Engineer: The target is an Actinomycetes protein containing a methylated-DNA-[protein]-cysteine S-methyltransferase DNA binding domain.

Target sequence: MADALPPLVEAVLDVVEAIPPGRVMSYGQIGELVGVGPRRVGNVMSTYGALMPWWRVVRADGRLATGHEQRALQHLQSERTALVSGGFRVDMALARHIPA

Starting antibody Fv, numbered sequentially along each chain: VH: EVQLVQSGAEVKKPGASVKVSCKASGYTRTDFLIYWVRQAPGQGLEWIGEIIPRLGNTNFNEKFKSRATLTVDTSTSTAYLELSSLRSEDTAVYYCARRTLEIYWGQGTLVTVSS VL: DIQMTQSPSSLSASVGDRVTITCKASQNIDQLLAWFQQKPGKAPKGLIRSANLLGSGVPSRFSGSGSGTDFTLTISSLQPEDFATYYCQQRATLRRTFGQGTKVEIK

This is the structural model for those sequences.
């Protein structure tokens, strides 16, 4: 396994790596781009996400990566990502990234 | 094994354009992210930009944005960097690279810009 | 832009020495940092990804550490084939910024 990652994994990670600071994408958005459901994207992020700016991947309602909310929040705040006050939640209306 | 094979050295005059090719062997797809880096003689590495063919996205270092074009020809599994309005400061070795857990680099293409 | 500052810019060391090179990011980049080795006339070679994950086929004398803004590459026992220029690169932003490089020379 020294040559390359599975094609699905590489496709997901390429999308995630291209999310600009201050913007986020949901698991569902990424899934639509690479042709799988959000659960499969979540599995990829669980295994390989640490290699990427993983804090820019959120749930559809803006909730941060499960189990890593405080670390994700620190990154999102430093990148001035729009947040909903009172919780660990991104304001998806303002912060959602739409790739070209 | 994935390999990136680049086109041969080029000599150009100021004001001209150059198009460097980067052919992927061992790939069955060309929809993965490819990025370009250059290195002027005696200098460090300078990131130029990247392309994700599946998305049609490109991202550029602002320094190159007005003069650089990145494309991929999927039928030949070949990525291209075109740099226009060349100056002597553009003399460098140009590398393509494929991001994975293992970062694969092309062998480099020397572009010399001289009058 | 995130600036990456390497220290030192060059160093001389003997075979068998422990060598450390540091890289400092102007902003928190989590662990999204790679280290590369480049020998004269050759393309760069990946050594370490995600701050501390050793690349396939890279000798175990190479190690990396750090998170946030401060990162270190260590060569535990310098070998003749290790003199080269070493670069860090941050991958947290779309401008994949390199450090200026650290040239390691044999004393």
């Amino acid at each position: 396994m020294a040559d390359a990652l599975p094609p699905l994994v590489e496709a997901v990670l390429d999308v995630v790596e291209a999310i600009p600071p201050g913007r986020v994408m949901s698991y569902g958005q990424i899934g639509e781009l690479v042709g799988v459901g959000p659960r499969r994207v979540g599995n990829v992020m669980s295994t390989y996400g640490a290699l990427m700016p993983w804090w820019r991947v959120v749930r559809a309602d803006g909730r941060l990566a499960t189990g890593h909310e405080q670390r994700a929040l620190q990154h999102l705040q430093s990148e001035r990502t729009a947040l909903v006050s009172g919780g660990f939640r991104v304001d998806m209306a303002l912060a959602r990234h739409i790739p070209a | 094994e994935v390999q990136l094979v680049q086109s041969g050295a080029e000599v150009k005059k100021p004001g001209a354009s150059v198009k460097v090719s980067c052919k992927a062997s061992g790939y069955t797809r060309t929809d993965f992210l490819i990025y370009w880096v250059r290195q002027a003689p005696g200098q460090g590495l300078e990131w130029i930009g990247e392309i994700i063919p599946r998305l049609g996205n490109t991202n550029f270092n602002e320094k190159f944005k007005s003069r650089a074009t990145l494309t991929v020809d999927t039928s030949t599994s070949t990525a291209y960097l075109e740099l226009s309005s060349l100056r002597s400061e553009d003399t460098a070795v140009y590398y393509c690279a494929r991001r994975t857990l293992e970062i694969y680099w092309g062998q480099g293409t020397l572009v010399t810009v001289s009058s | 832009d995130i600036q990456m500052t390497q220290s030192p810019s060059s160093l001389s060391a003997s075979v068998g020495d422990r060598v450390t090179i540091t890289c400092k990011a102007s902003q928190n980049i989590d662990q999204l940092l790679a280290w590369f080795q480049q020998k004269p006339g050759k393309a760069p070679k990946g050594l370490i990804r995600s701050a501390n994950l050793l690349g396939s086929g890279v000798p175990s004398r190479f190690s990396g550490s750090g998170s946030g803004t401060d990162f270190t590459l260590t060569i535990s026992s310098l070998q003749p084939e290790d003199f080269a220029t070493y670069y860090c690169q941050q991958r947290a932003t779309l401008r994949r910024t390199f450090g200026q490089g650290t040239k390691v020379e044999i004393k």

Analyst: All structures and binding effects here are computed estimates, untested by experiment.

Engineer: Heavy-chain Leu55Phe with light-chain Leu32Phe: good idea or bad idea for predicted binding?

Analyst: Bad idea; it drops sharply. Heavy-chain Leu55 lies against target Val15, Leu33 and Pro99, and light-chain Leu32 against target Leu51, Met52, Pro53 and Trp55. Rings may be too bulky here, but the variant has no reliable pose to inspect.

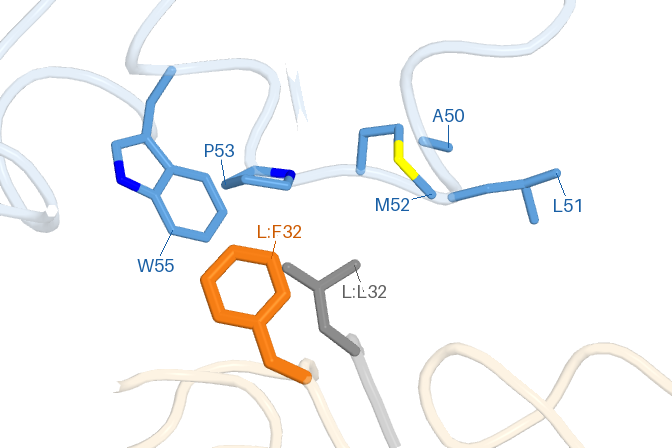
Light-chain Leu32Phe, overlaid on the earlier pose, near target Leu51 and Trp55, with the old side chain gray, the new orange and the target blue. Only one of the repeated predictions is pictured each time, with dashes for its possible hydrogen bonds; the discussion ignores those that don't recur across predictions.

Engineer: Is predicted binding enhanced by heavy-chain Leu33Arg and Ile52Val?

Analyst: Yes, enhanced, making this the current lead. Leu33 in CDR-H1 touches target Asp14, whereas arginine forms salt bridges with both Asp14 and Glu17. Val52 also settles against target Asp14, which isoleucine only grazes. Charge pairing is a plausible cause, though the substitutions arrive together.

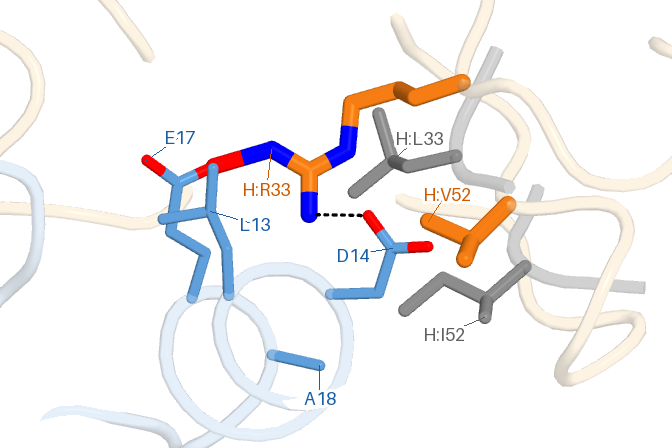
Heavy-chain Leu33Arg and Ile52Val near target Asp14 and Glu17.

Engineer: What is the expected affinity change for heavy-chain Arg33Leu and Arg99Asn?

Analyst: A large decrease, with no dependable pose. Both arginines pair with target Glu17, and Arg33 also with Asp14. Removing both charges may leave that acidic patch poorly matched.

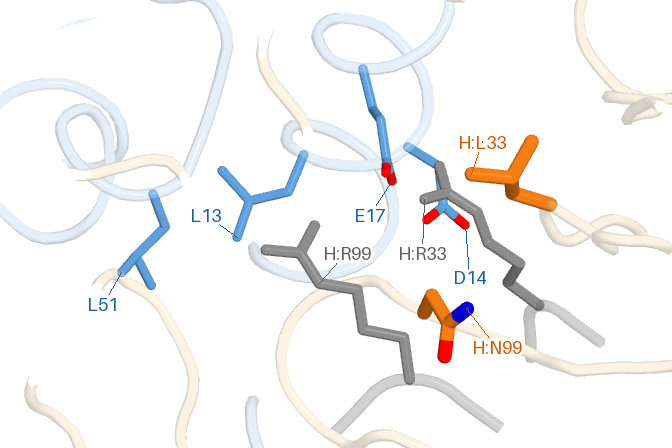
Heavy-chain Arg33Leu and Arg99Asn near target Asp14 and Glu17.

Engineer: Are heavy-chain Arg54Val and Glu102Lys a good idea?

Analyst: A bad one; predicted binding drops. Position 54 in CDR-H2 trades target Ala11 for Val15, and Lys102 gains a salt bridge to target Asp3. Light-chain Asp30 loses some contact with target Trp54, but the contacts offer no clear explanation.

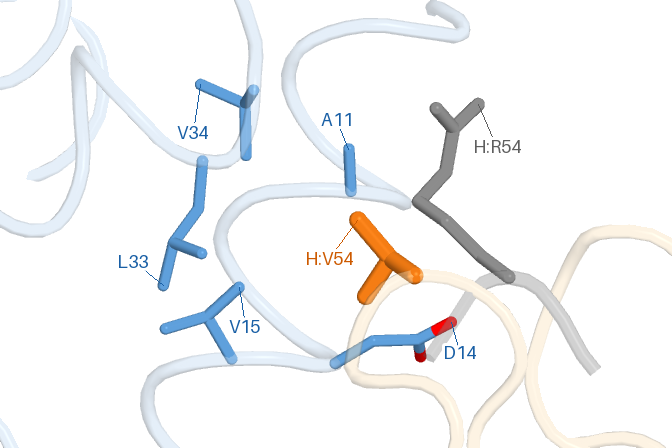
Heavy-chain Arg54Val near target Ala11 and Val15.

Engineer: Do heavy-chain Val52Ile and Leu101Arg enhance modeled binding?

Analyst: Yes, and the current lead now carries Arg33 and Arg101, with Ile52 restored and touching target Asp14. In CDR-H3, Leu101 meets target Asp3 and Leu5, while arginine lies along Ala4 and Leu5. Its positive charge may suit this acidic neighborhood, though no salt bridge appears.

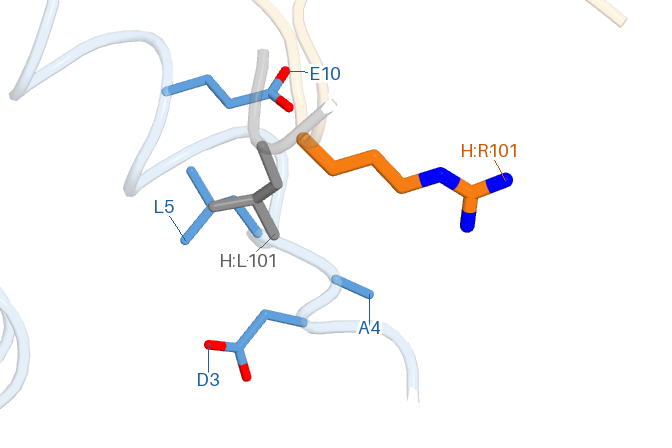
Heavy-chain Leu101Arg near target Asp3, Ala4 and Leu5, with the old binder overlaid on the new pose.

Engineer: What affinity change is expected from heavy-chain Thr100Pro with light-chain Ser50Tyr?

Analyst: A steep decrease, and the pose becomes uncertain. Thr100 touches target Glu10, and Ser50 hydrogen-bonds to the backbone of target Ala50. Proline could distort CDR-H3, or tyrosine could crowd a spot suited to serine.

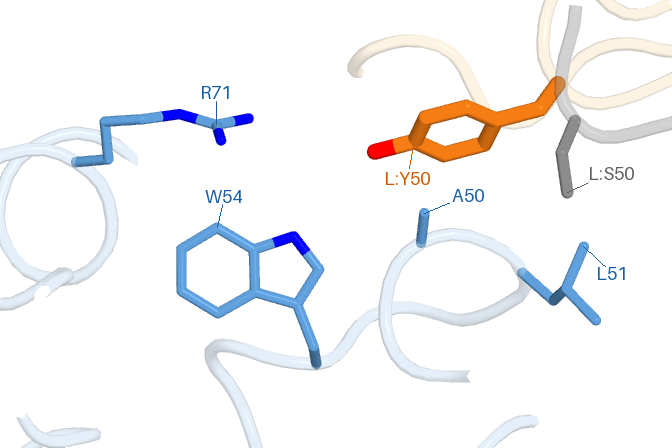
Light-chain Ser50Tyr near target Ala50 and Leu51.

Engineer: Heavy-chain Arg33Lys with light-chain Leu53Thr: good or bad?

Analyst: Bad; predicted binding falls a long way. Lysine keeps the salt bridge to target Glu17 but loses arginine's packing against Asp14 and Glu17. Thr53 gives up only a faint contact with target Leu51. I suspect arginine's broad, flat tip matters beyond its charge.

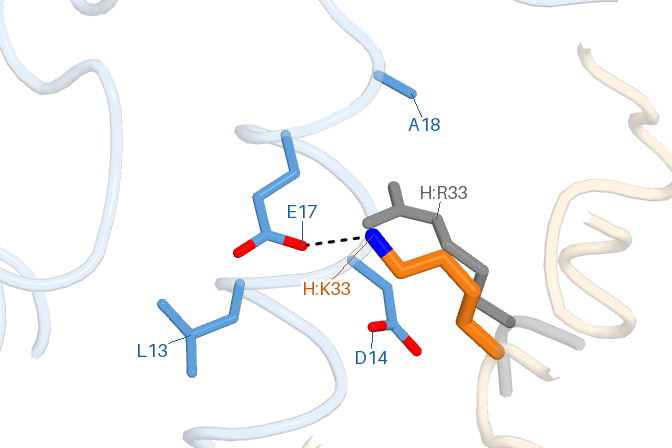
Heavy-chain Arg33Lys near target Asp14 and Glu17.

Engineer: Is predicted binding enhanced by light-chain Gln31Ile and Arg96Asn?

Analyst: No, greatly diminished. Position 31 only skims target Ala50 either way. Arg96 in CDR-L3 hydrogen-bonds to the backbone of target Glu17, which the shorter asparagine fails to reach. Heavy-chain Arg33 also loses contact with target Asp14, so the damage may spread across the acidic patch.

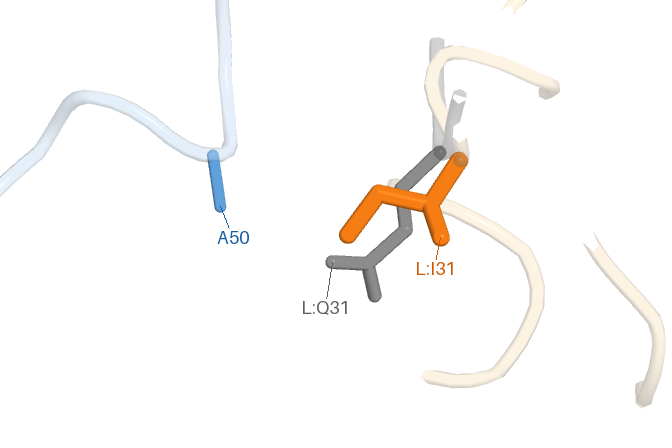
Light-chain Gln31Ile near target Ala50.

Engineer: What is the expected change for heavy-chain Arg29Trp and Phe32Leu?

Analyst: A large decrease in affinity. Arg29 brushes target Pro7 and Phe32 rests against target Glu10, while neither replacement keeps a steady contact. Neighboring Arg33 slips off target Asp14, suggesting that CDR-H1 is less well positioned.

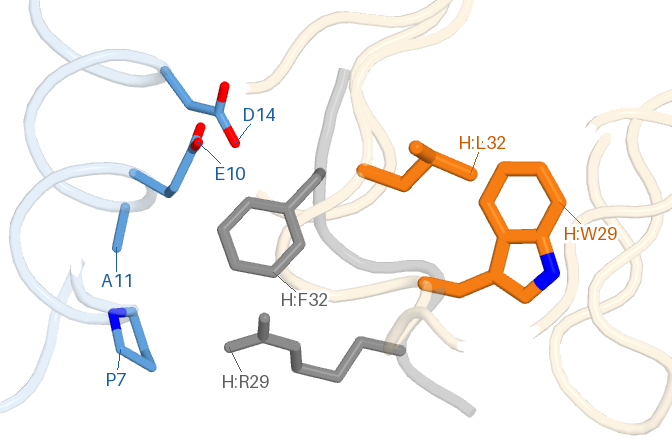
Heavy-chain Phe32Leu and Arg29Trp near target Pro7, Glu10 and Asp14.

Engineer: Is heavy-chain Asn57Phe with light-chain Ser50Arg a good idea?

Analyst: No, predicted binding drops heavily. Phe57 makes fuller contact with target Ala18 than asparagine does. Arg50 touches target Ala50 but loses serine's hydrogen bond to its backbone. Both bulky replacements of Ser50 fare poorly, though neither comes alone.

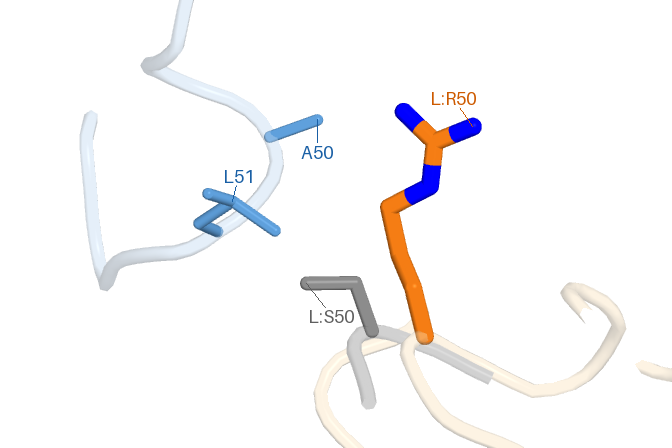
Light-chain Ser50Arg near target Ala50 and Leu51.

Engineer: Do heavy-chain Ile52Tyr and Leu55Lys enhance modeled binding?

Analyst: No, it is much diminished, and no convincing pose emerges. Ile52 sits against target Asp14 and Leu55 against target Val15. Tyrosine may overfill the first site, while lysine brings charge to a hydrophobic surface.

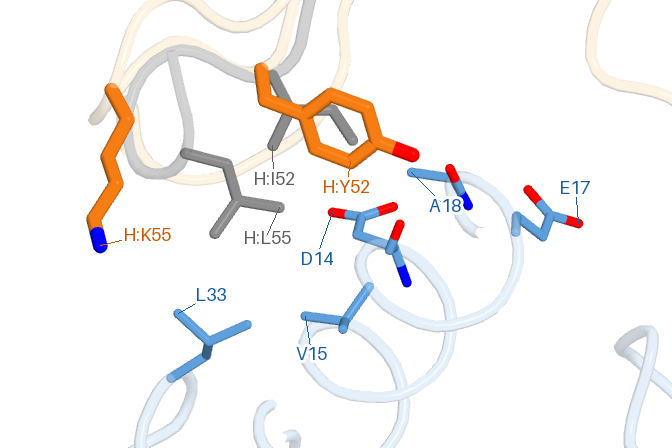
Heavy-chain Ile52Tyr and Leu55Lys, overlaid on the earlier pose, near target Asp14, Val15 and Leu33.

Engineer: What affinity change is expected for light-chain Asn28Gln and Leu53Arg?

Analyst: A large decrease. The longer Gln28 makes fuller contact with target His75, and Arg53 grazes target Ala50 and Leu51, much as leucine grazes Leu51. Salt bridges even appear elsewhere, so the contacts leave this unexplained.

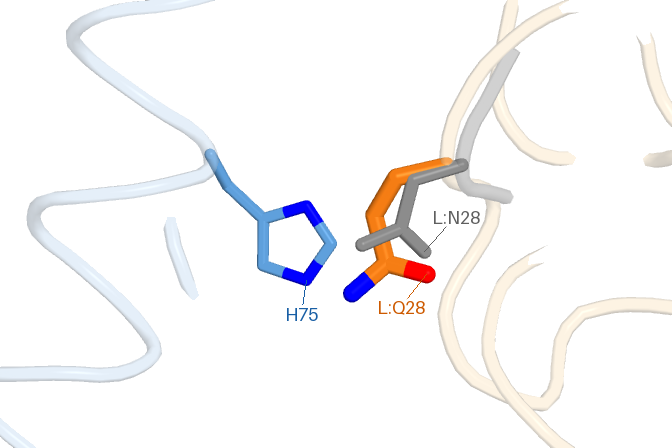
Light-chain Asn28Gln near target His75.

Engineer: Heavy-chain Asn57Met with Arg99Gln: good idea or bad?

Analyst: Neither, really. Predicted binding holds about steady, and the current lead stays. Met57 leans on target Ala18. Gln99 replaces arginine's contact with target Leu13 and salt bridge to Glu17 with a hydrogen bond to Glu17. Heavy-chain Tyr35 and light-chain Arg96 engage that glutamate too, perhaps compensating.

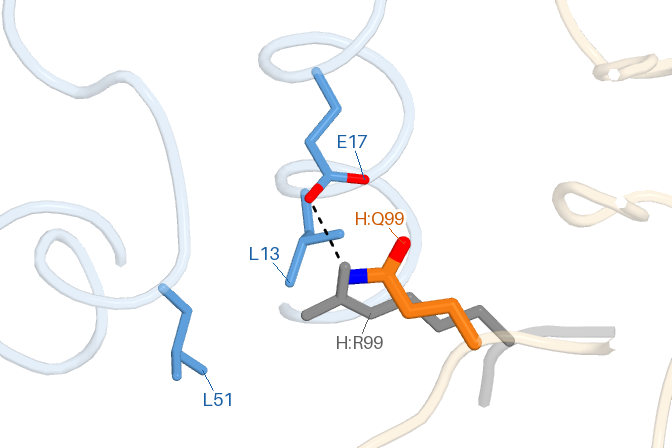
Heavy-chain Arg99Gln near target Leu13 and Glu17.

Engineer: Is predicted binding enhanced by heavy-chain Asn57Gln and Arg99Asn?

Analyst: Yes, and both join the current lead. Gln57 stays peripheral, brushing target Ala18, His97 and Pro99. Asn99 hydrogen-bonds to target Glu17 in place of the salt bridge, and heavy-chain Arg98 gains a bridge to target Glu10. Asn99 also appears in the poor third step, but with Leu33, so a neutral residue may work here provided Arg33 remains.

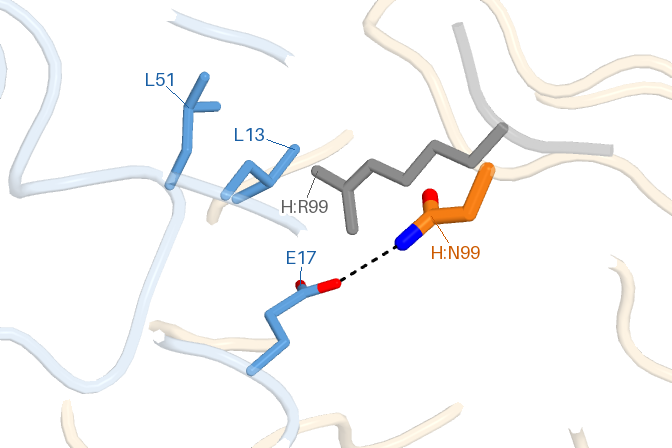
Heavy-chain Arg99Asn near target Leu13 and Glu17.

Engineer: What is the expected affinity change for heavy-chain Arg29Lys with light-chain Thr93Leu?

Analyst: A decrease. Neither residue at 29 holds a steady contact, and both residues at 93 touch target Pro21, so the contacts don't reveal why.

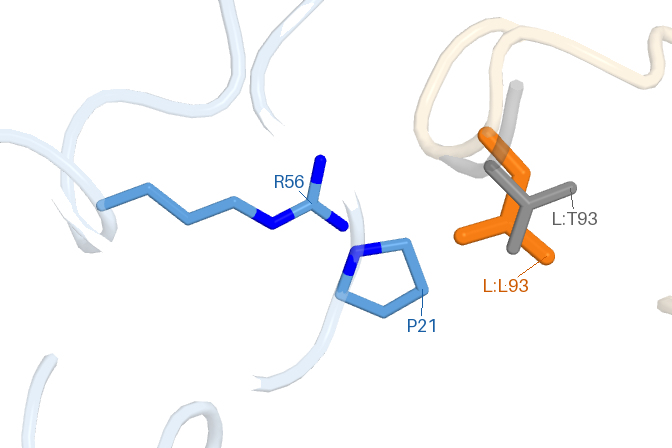
Light-chain Thr93Leu near target Pro21 and Arg56.

Engineer: Heavy-chain Gln57Lys with light-chain Asp30Glu: good idea or bad?

Analyst: Bad; predicted binding drops sharply. Lys57 remains peripheral. Glu30 keeps aspartate's contacts with target Trp55, Arg71 and His75 but loses the hydrogen bond to Trp54. Light-chain Ser50 also loses its bond to target Ala50. The extra methylene may upset a closely fitted network.

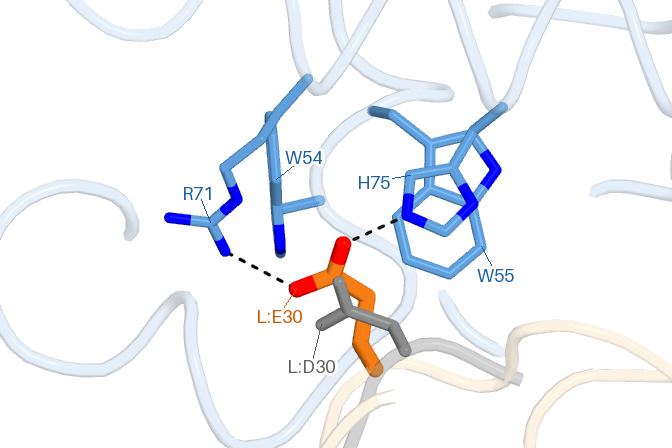
Light-chain Asp30Glu near target Trp54, Trp55, Arg71 and His75.

Engineer: Which design is best overall?

Analyst: The one from step fourteen, with heavy-chain Leu33Arg, Asn57Gln, Arg99Asn and Leu101Arg. It is predicted to bind far better than the start, with a confidently modeled interface.

Its sequence: VH: EVQLVQSGAEVKKPGASVKVSCKASGYTRTDFRIYWVRQAPGQGLEWIGEIIPRLGQTNFNEKFKSRATLTVDTSTSTAYLELSSLRSEDTAVYYCARNTREIYWGQGTLVTVSS VL: DIQMTQSPSSLSASVGDRVTITCKASQNIDQLLAWFQQKPGKAPKGLIRSANLLGSGVPSRFSGSGSGTDFTLTISSLQPEDFATYYCQQRATLRRTFGQGTKVEIK

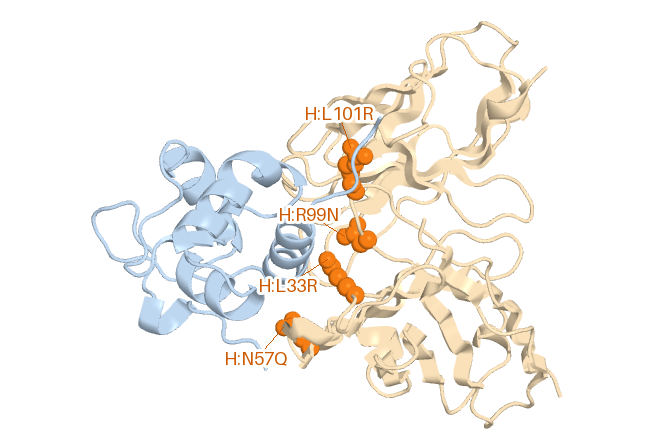
The final complex, with the target pale blue, the binder pale orange and side chains that differ from the start as orange spheres.

Engineer: What does this target want from a binder?

Analyst: The predictions favor arginines facing its acidic helix. Heavy-chain Arg33 pairs with target Asp14 and Glu17, heavy-chain Arg98 with Glu10, and light-chain Arg49 and Arg91 with Glu17. Heavy-chain 99 can be a neutral hydrogen-bond donor, while heavy-chain Arg101 reaches target Leu5 and the Asp3 backbone.

They favor leucines on the hydrophobic patches: heavy-chain 55 against target Val15 and Leu33, light-chain 32 against target Leu51 through Trp55, and light-chain 94 against target Ala18 and Pro20. Short polar side chains suit light-chain 30, where aspartate meets target Trp54, Arg71 and His75, and light-chain 50, where serine bonds to the backbone of target Ala50.

They disfavor added bulk at heavy-chain 52 and 55 or light-chain 30, 32 and 50, and replacing heavy-chain Arg33 or light-chain Arg96. Since substitutions come in pairs, each positional preference remains an inference.